Substitution analysis of a minibinder against arsenate reductase YffB

The target was arsenate reductase YffB.

Target sequence: MKKVMTTIYGIKNCDTIKKCKKWLEANNLTFTYHDYRTDGIDKEMVTTFVKQLGWENVLNKRGTTYRQLTDEQKASLNEETAIELLLEMPAMIKRPVLIHNNEYHLGFKPAQYETLFDI

Starting binder sequence: MTEAARELLARLEEKPGGSKEYIALFLIEQIADIGESLSEEEFDRFYDDIMDVIEEINPDIMASFFPRSMSREARDEQIAAYRARRRERRRRQ

Folding the sequences together gives this model.
């Protein structure tokens, strides 16, 4: 029997995470929430996100840290350097990261989730 | 001031007694969250609005936005460069 596994990753007090959790609960969907600050973050986790989703997609360019990098630093970003930056600054990881049935997704949009969860 | 900035700053004022490190972490997390829903132009204005206020309250908070891996000299240079670009943007608007 195939086990349905759903995990969302993020930072607890962000409105997007609150909206995502409320949407899942309202639709009676079971999920695990992983909070980077409370439950931890490590290099293996971030490497997996980057490998599955692409480092350019995972990295939130709308954060304080990215906007304050020099043009040289931005130009030197690659998969390896992005992983190290995201580890140091987890708020730069676009949220939520959703793992559903071993598939990785970024962001919360109700219409997209309706498709993913067959609603 | 943008509505998004006004709302965020009101929430910040509800957190008396926070250290500058706590305030910086709060802002880092909230700016990233809010920014994903904004267009590029909206985000630029939102970001500058927040920074205008932060620099009046306590400019040391802005220094905490940088990764620890960045040297103090590089950080201070980037802060000065950002301030110059922000002033130019405000003059054009």
């Amino acid at each position: 029997m195939k086990k349905v596994m759903t995990t969302i990753y993020g930072i607890k007090n962000c409105d997007t995470i609150k909206k995502c959790k409320k949407w899942l609960e309202a639709n009676n969907l079971t999920f695990t929430y992983h909070d980077y600050r409370t439950d931890g973050i490590d290099k293996e986790m971030v490497t997996t996100f980057v490998k599955q989703l692409g480092w350019e997609n995972v990295l939130n360019k709308r954060g304080t840290t990215y906007r304050q990098l020099t043009d040289e630093q931005k130009a030197s970003l690659n998969e390896e350097t992005a992983i190290e930056l995201l580890l140091e600054m987890p708020a730069m990881i676009k949220r939520p990261v959703l793992i559903h049935n071993n598939e990785y997704h970024l962001g919360f949009k109700p219409a997209q989730y309706e498709t993913l969860f067959d609603i | 001031m943008t509505e998004a900035a006004r709302e965020l700053l009101a929430r910040l004022e509800e957190k008396p007694g926070g250290s500058k490190e706590y305030i910086a972490l709060f802002l880092i997390e909230q700016i990233a969250d809010i920014g994903e829903s904004l267009s590029e132009e909206e985000f630029d204005r939102f970001y500058d609005d927040i920074m205008d206020v932060i620099e009046e309250i306590n400019p040391d908070i802005m220094a905490s936005f940088f990764p620890r891996s960045m040297s103090r000299e590089a950080r201070d240079e980037q802060i000065a460069a950002y301030r110059a670009r922000r002033r130019e943007r405000r003059r054009r608007q």

All structures were computed, and every effect on binding is a prediction drawn from them rather than a measurement.

The first design, D33S, was predicted to bind worse than the starting binder. Binder D33 had rested against target C14, hydrogen-bonded to target T16 and the D15 backbone, and formed a salt bridge with target R95. The variant could not be placed reliably on the target. A short, neutral serine presumably could not sustain this network, even though it removed a like charge near target D15.

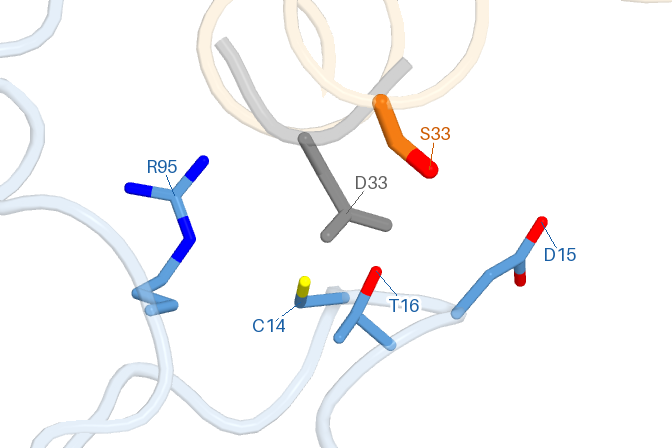
D33S beside target C14, D15, T16 and R95, with the old side chain in gray, the new one in orange and target residues in blue. These views use one predicted model apiece and draw its polar contacts as dashes; the description keeps to bonds found in a majority of the models.

The predicted effect of Q78M was weaker binding. Q78, in binder helix 5, had hydrogen-bonded to the backbone of target Q68 and lain against target T70. No dependable binding mode emerged with methionine, which is similar in size but lacks the amide that probably secured this contact.

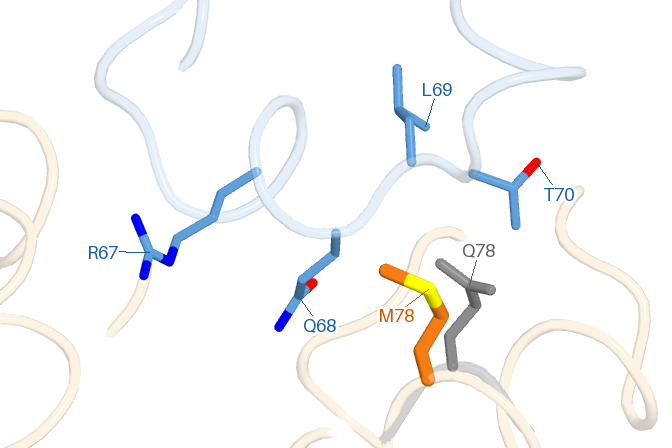
Q78M with target R67, Q68, L69 and T70.

F43D appeared detrimental to modeled binding. F43, in binder helix 3, had packed against target R62 and R67, and the variant's placement was uncertain. Although an acid might seem a natural partner for arginines, the result suggested that they were better served here by a broad aromatic surface.

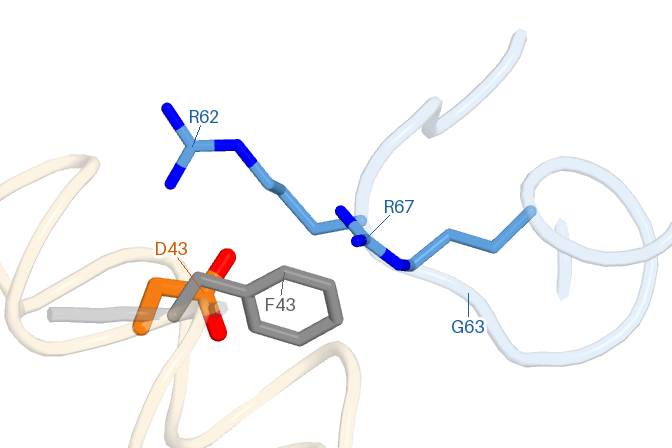
F43D laid onto the earlier pose, with target R62, G63 and R67.

I28V+D33E loosened the predicted hold on the target relative to the current lead, still the starting binder. In binder helix 2, I28 had contacted target M89, while D33 had engaged target T16 and R95. The variant had no well-defined pose. Both substitutions conserved chemistry but changed reach, and either could have spoiled the fit.

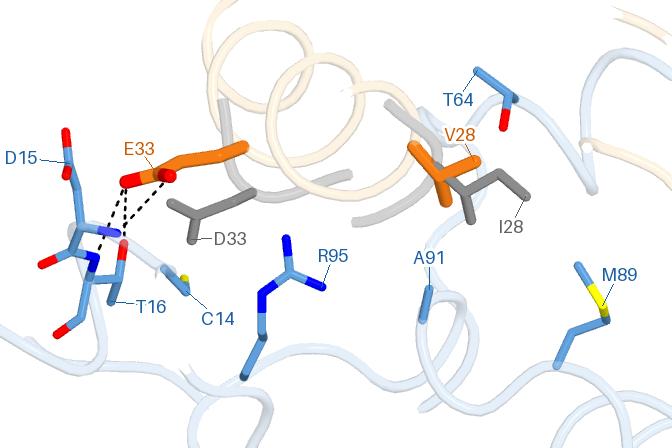
I28V+D33E with target C14, D15, T16, T64, M89, A91 and R95.

The S39E variant was expected to bind worse. This binder loop position only grazed target R62, before and after. Elsewhere, binder E40 gained a salt bridge with target R62 and binder I28 moved from target M89 to T64, while binder L25 and E29 lost their packing against target R37 and I11, respectively. The local contact did not explain the decline.

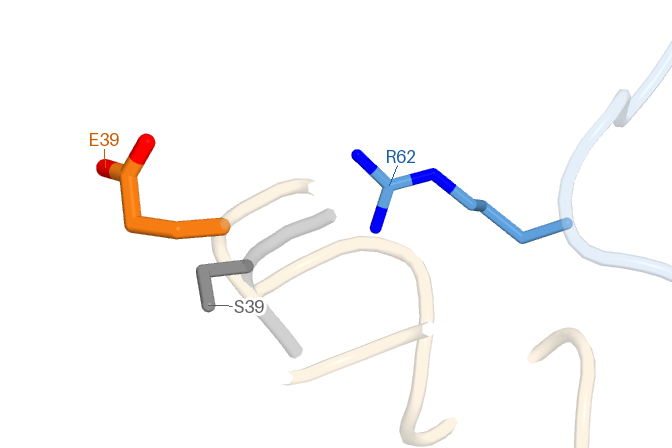
S39E with target R62.

The computed effect of R11N+F66N was much weaker binding. R11, in binder helix 1, had only brushed target N13 and D15, whereas binder loop residue F66 had rested on target Q68. No reliable complex was obtained. Lost aromatic packing was a plausible cause, but the substitutions were not tested separately.

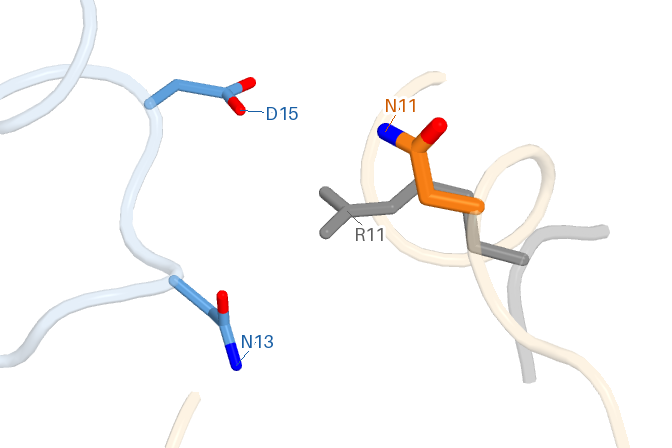
R11N laid onto the earlier pose, with target N13 and D15.

R11L+D44N appeared unfavorable for predicted binding. Binder R11 had made only marginal contact, but D44, in binder helix 3, had formed a salt bridge with target R67. The variant's position remained unresolved. Neutral asparagine cannot preserve that charge pairing, which may have contributed.

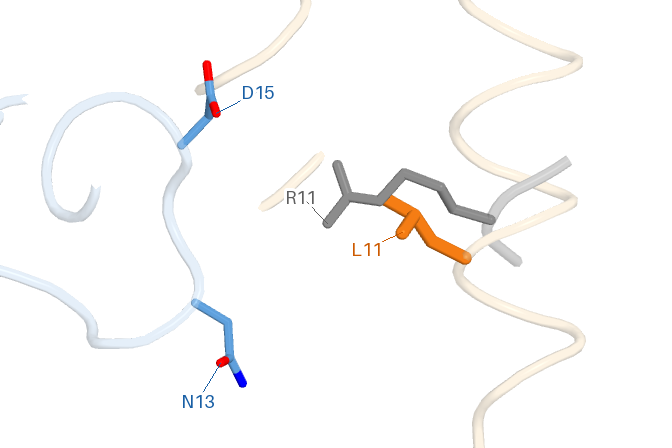
R11L with target N13 and D15.

I28H+D44F left the modeled hold far looser than that of the current lead. The design put a polar ring where binder I28 had met target M89, and removed the binder acid paired with target R67. It yielded no trustworthy pose, and the loss could not be divided between the substitutions.

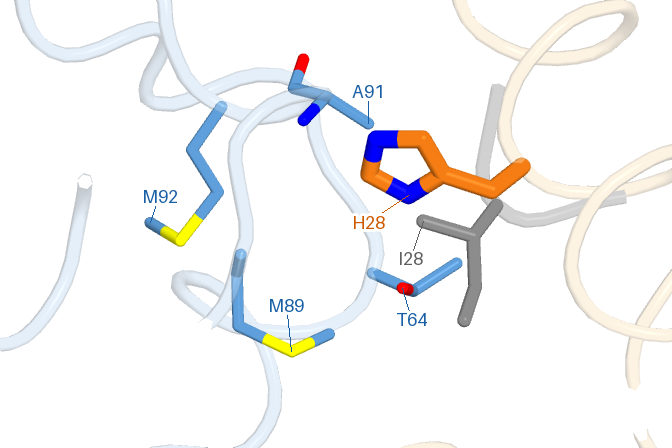
I28H laid onto the earlier pose, with target T64, M89, A91 and M92.

The S39Y+F66S variant was predicted to bind far worse. Binder S39 had scarcely reached target R62, and binder F66 had packed against target Q68. The new complex was poorly defined. This second large loss on replacing F66 with a small polar residue suggested that the ring mattered, although another substitution accompanied it each time.

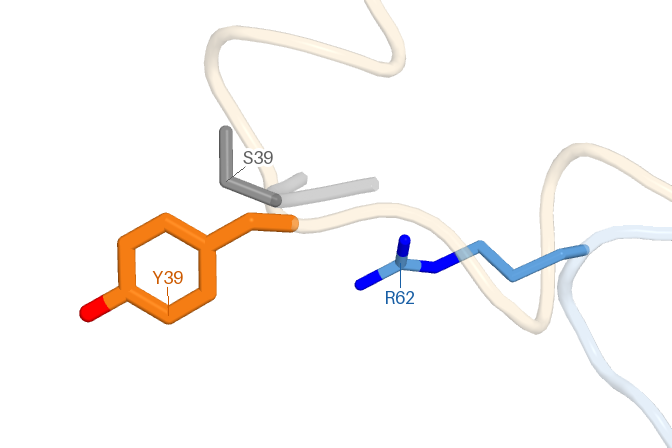
S39Y laid onto the earlier pose, with target R62.

The expected effect of S69N was weaker binding. Binder loop residue S69 had hydrogen-bonded to target E88 through both backbone and side chain. The variant could not be positioned with confidence, perhaps because the longer asparagine did not fit the geometry of the serine hydroxyl.

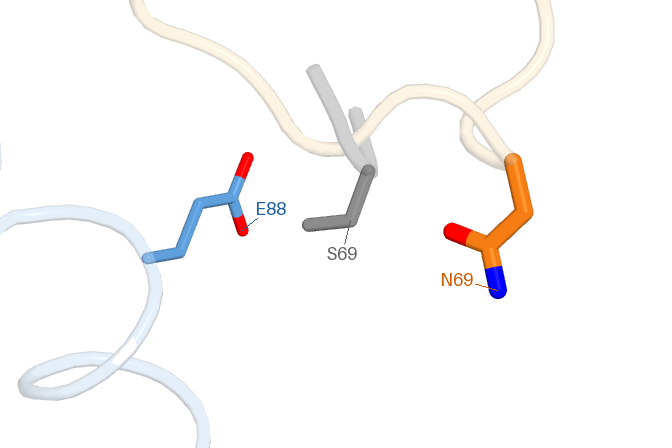
S69N laid onto the earlier pose, with target E88.

Y22T+L38Y appeared beneficial to predicted binding and became the current lead. Binder position 22 had no persistent target contact in either form, and binder loop residue Y38 kept the backbone hydrogen bond that leucine had made to target R62, so local contacts did not explain the gain. The pose shifted, however. Binder Q30 gained a hydrogen bond to target D15, and binder E36 and E40 gained salt bridges with target K109 and R62, respectively, while binder L25, I28 and E29 lost packing contacts.

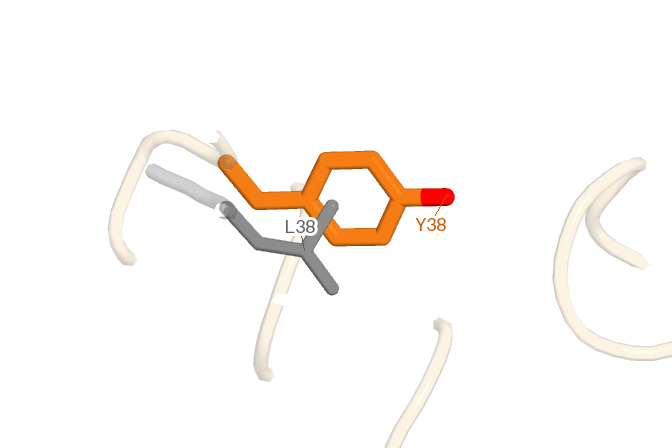
L38Y with the old binder laid onto the new pose and no target residue close enough to be drawn.

E29D+E36D left the predicted hold far looser than that of the current lead. Binder E29 had sat near the like-charged target D15, whereas D29 contacted target I11 and paired with target R37. Binder position 36 switched its salt bridge from target K109 to R95. The pose moved again, and the hydrogen bonds of binder Q30 to target D15, binder D33 to target T16 and the binder G35 backbone to target R62 disappeared. These losses may have outweighed the new contacts.

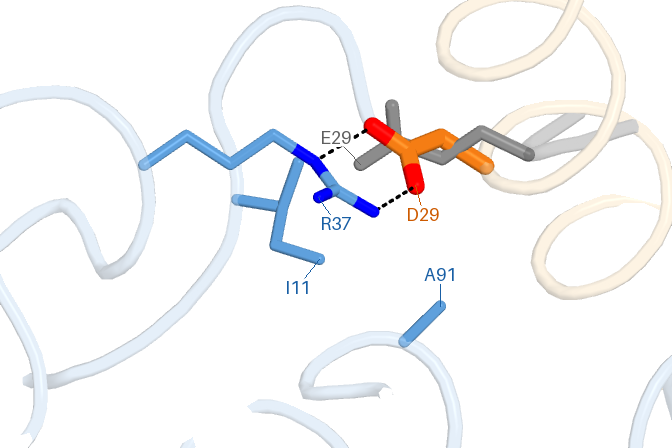
E29D with target I11, R37 and A91, the old binder laid onto the new pose.

The T22Y+I28E variant was predicted to bind far better and became the current lead, retaining L38Y. Neither position in binder helix 2 had made steady contact in the preceding lead. The restored Y22 now lay against target N13 and D15 and hydrogen-bonded to the latter. Binder E28 rested on target G63 and hydrogen-bonded to the backbone of target T64 and T65 and to the T65 side chain, while its own backbone bonded to target N60. A carboxylate suits such a cluster of backbone amide and hydroxyl donors.

Binder K15 and E21 also gained salt bridges with target D15 and R37, respectively, while binder D33 lost its bond to target T16. Neither substitution was isolated, and because Y22 had made no steady contact in the starting binder, its role probably depended on the surrounding changes.

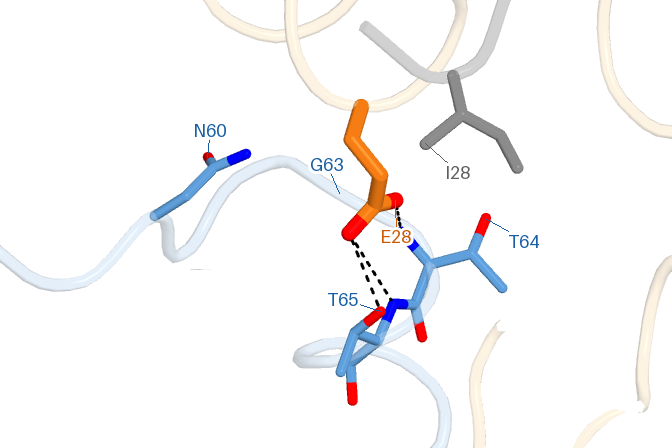
I28E with target N60, G63, T64 and T65, the old binder laid onto the new pose.

With A32E+I34V, computed binding became neither clearly stronger nor weaker, and the current lead was kept. In binder helix 2, E32 preserved alanine's contact with target R62, added packing against target N60 and formed a salt bridge with target K94. Binder position 34 had no lasting contact in either form. The new charge pair may have done little more than repay the cost of displacing water.

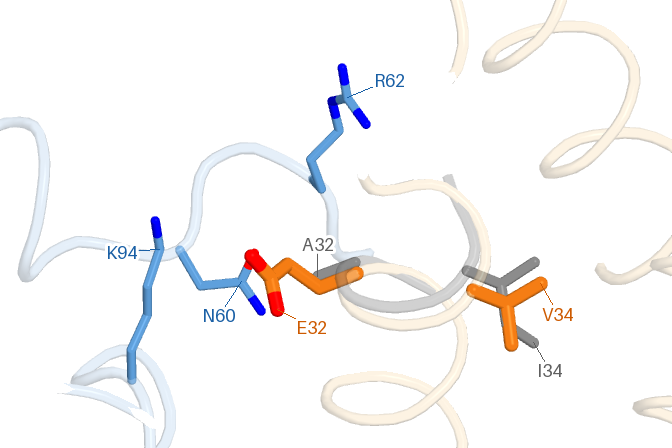
A32E+I34V with target N60, R62 and K94.

E21Y+F43E appeared strongly detrimental to modeled binding. Binder E21 had packed and formed a salt bridge with target R37, and binder F43 had lain against target R62 and R67. No credible pose was found. The result agreed with F43D in disfavoring an acid at position 43, though losing the E21 charge could also have contributed.

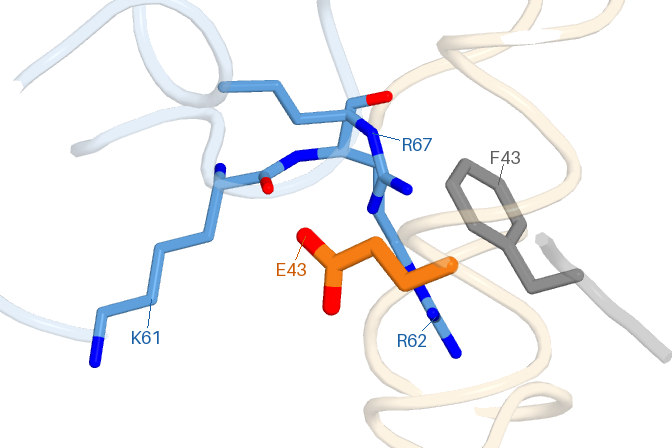
F43E laid onto the earlier pose, with target K61, R62 and R67.

L25V+E28L left the computed hold much looser than that of the current lead. Binder L25 had contacted target I11 and made a backbone hydrogen bond to target R95, but V25 made no stable contact. Binder L28, whose side chain cannot hydrogen-bond, merely grazed target T64. Binder Y22 and E29 also lost their bonds to target D15 and T16, respectively, suggesting that helix 2 was less well seated overall.

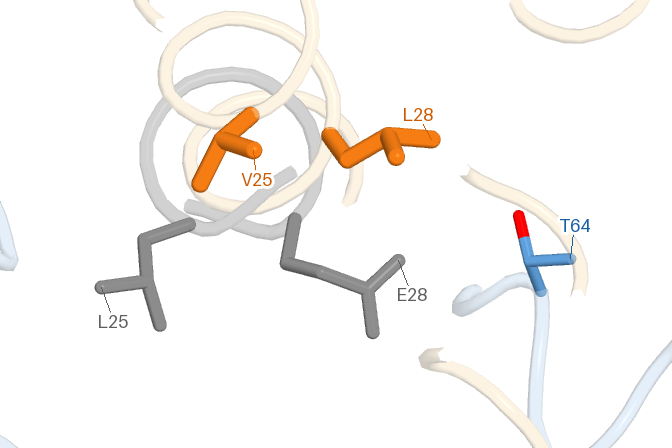
L25V+E28L with target T64, the old binder laid onto the new pose.

The L25N variant was expected to bind far worse. Binder N25 hydrogen-bonded to target R37 but gave up leucine's contacts with target I11 and R95. Binder E29 lost its salt bridge with target R95, and binder Y47 its hydrogen bond to target T64. New salt bridges from binder E40 to target R62 and R67 evidently did not compensate. Together with the valine variant, this suggested that position 25 needed both hydrophobicity and reach.

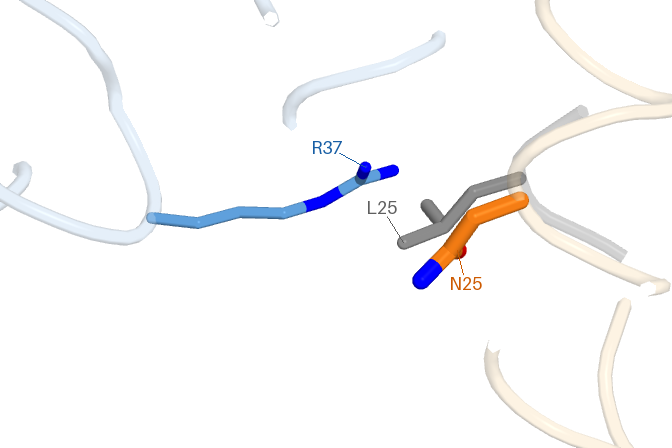
L25N with target R37, the old binder laid onto the new pose.

The predicted effect of A32E+P67G was much weaker binding. Binder A32 had touched target R62, and binder loop residue P67 had rested against target E88 and M89. The variant had no reliable placement. Since A32E had been tolerated alongside I34V, lost proline packing and loop rigidity were the likelier cause, although P67G was not tested alone.

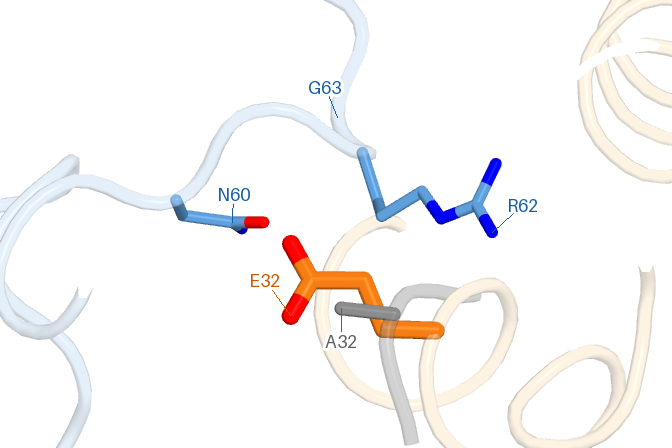
A32E laid onto the earlier pose, with target N60, R62 and G63.

E29D appeared beneficial to predicted binding and became the current lead. Binder D29 kept glutamate's hydrogen bond to target T16 and salt bridge with target R95, but no longer packed against that arginine. Binder L25 gained packing against target C14 and R95, while binder E21 lost packing against target R37. The shorter acid may have let helix 2 settle closer around L25. The same substitution had fared far worse alongside E36D in an earlier lead, so its value probably depended on the pose or the accompanying substitution.

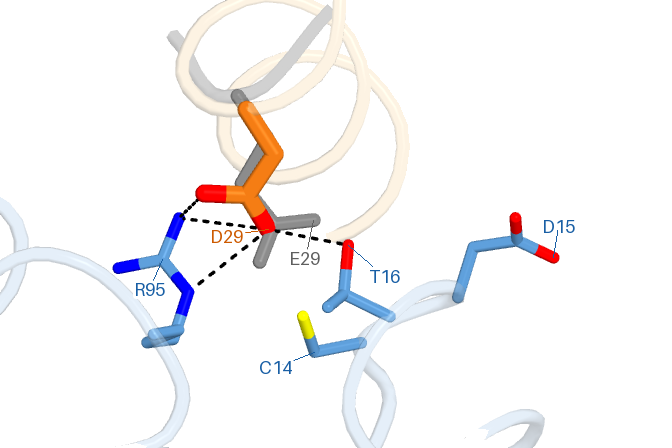
E29D with target C14, D15, T16 and R95.

This design was the best overall. It differed from the starting binder by I28E+E29D+L38Y and was predicted to bind far better.

Final binder sequence: MTEAARELLARLEEKPGGSKEYIALFLEDQIADIGESYSEEEFDRFYDDIMDVIEEINPDIMASFFPRSMSREARDEQIAAYRARRRERRRRQ

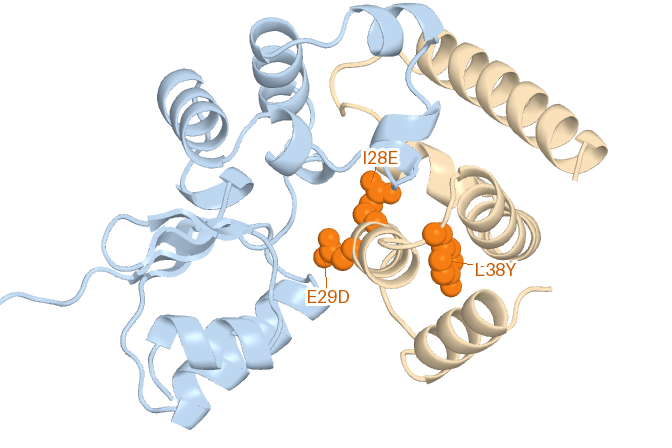
The whole final complex, with the target in pale blue, the binder in pale orange and side chains that differ from the start as orange spheres.

The predictions favored an interface built around binder helix 2, with leucine at position 25 against target I11, C14 and R95, glutamate at 28 bonding to target T64 and T65, and aspartate at 29 between target T16 and R95. Binder D33 had held that last site at the start, suggesting a recurring preference for a short acid there. Around this core, binder Y22 and K15 engaged target D15, binder E21 paired with target R37, and binder D33 and E36 paired with target K109. Binder Y38 met target R62 through its backbone, and a need for tyrosine there was not established.

Beyond that helix, the predictions favored keeping the binder's aromatic F43 against target R62 and R67 and its polar Q78 beside target Q68. Paired substitutions gave less direct support for binder D44 opposite target R67, binder F66 against target Q68 and binder P67 against target E88 and M89. The models disfavored polar or shorter residues at binder position 25, acids at 43 and, in the starting binder, D33S, S39E and S69N. An added salt bridge or hydrogen bond did not ensure better predicted binding, particularly when existing packing was lost.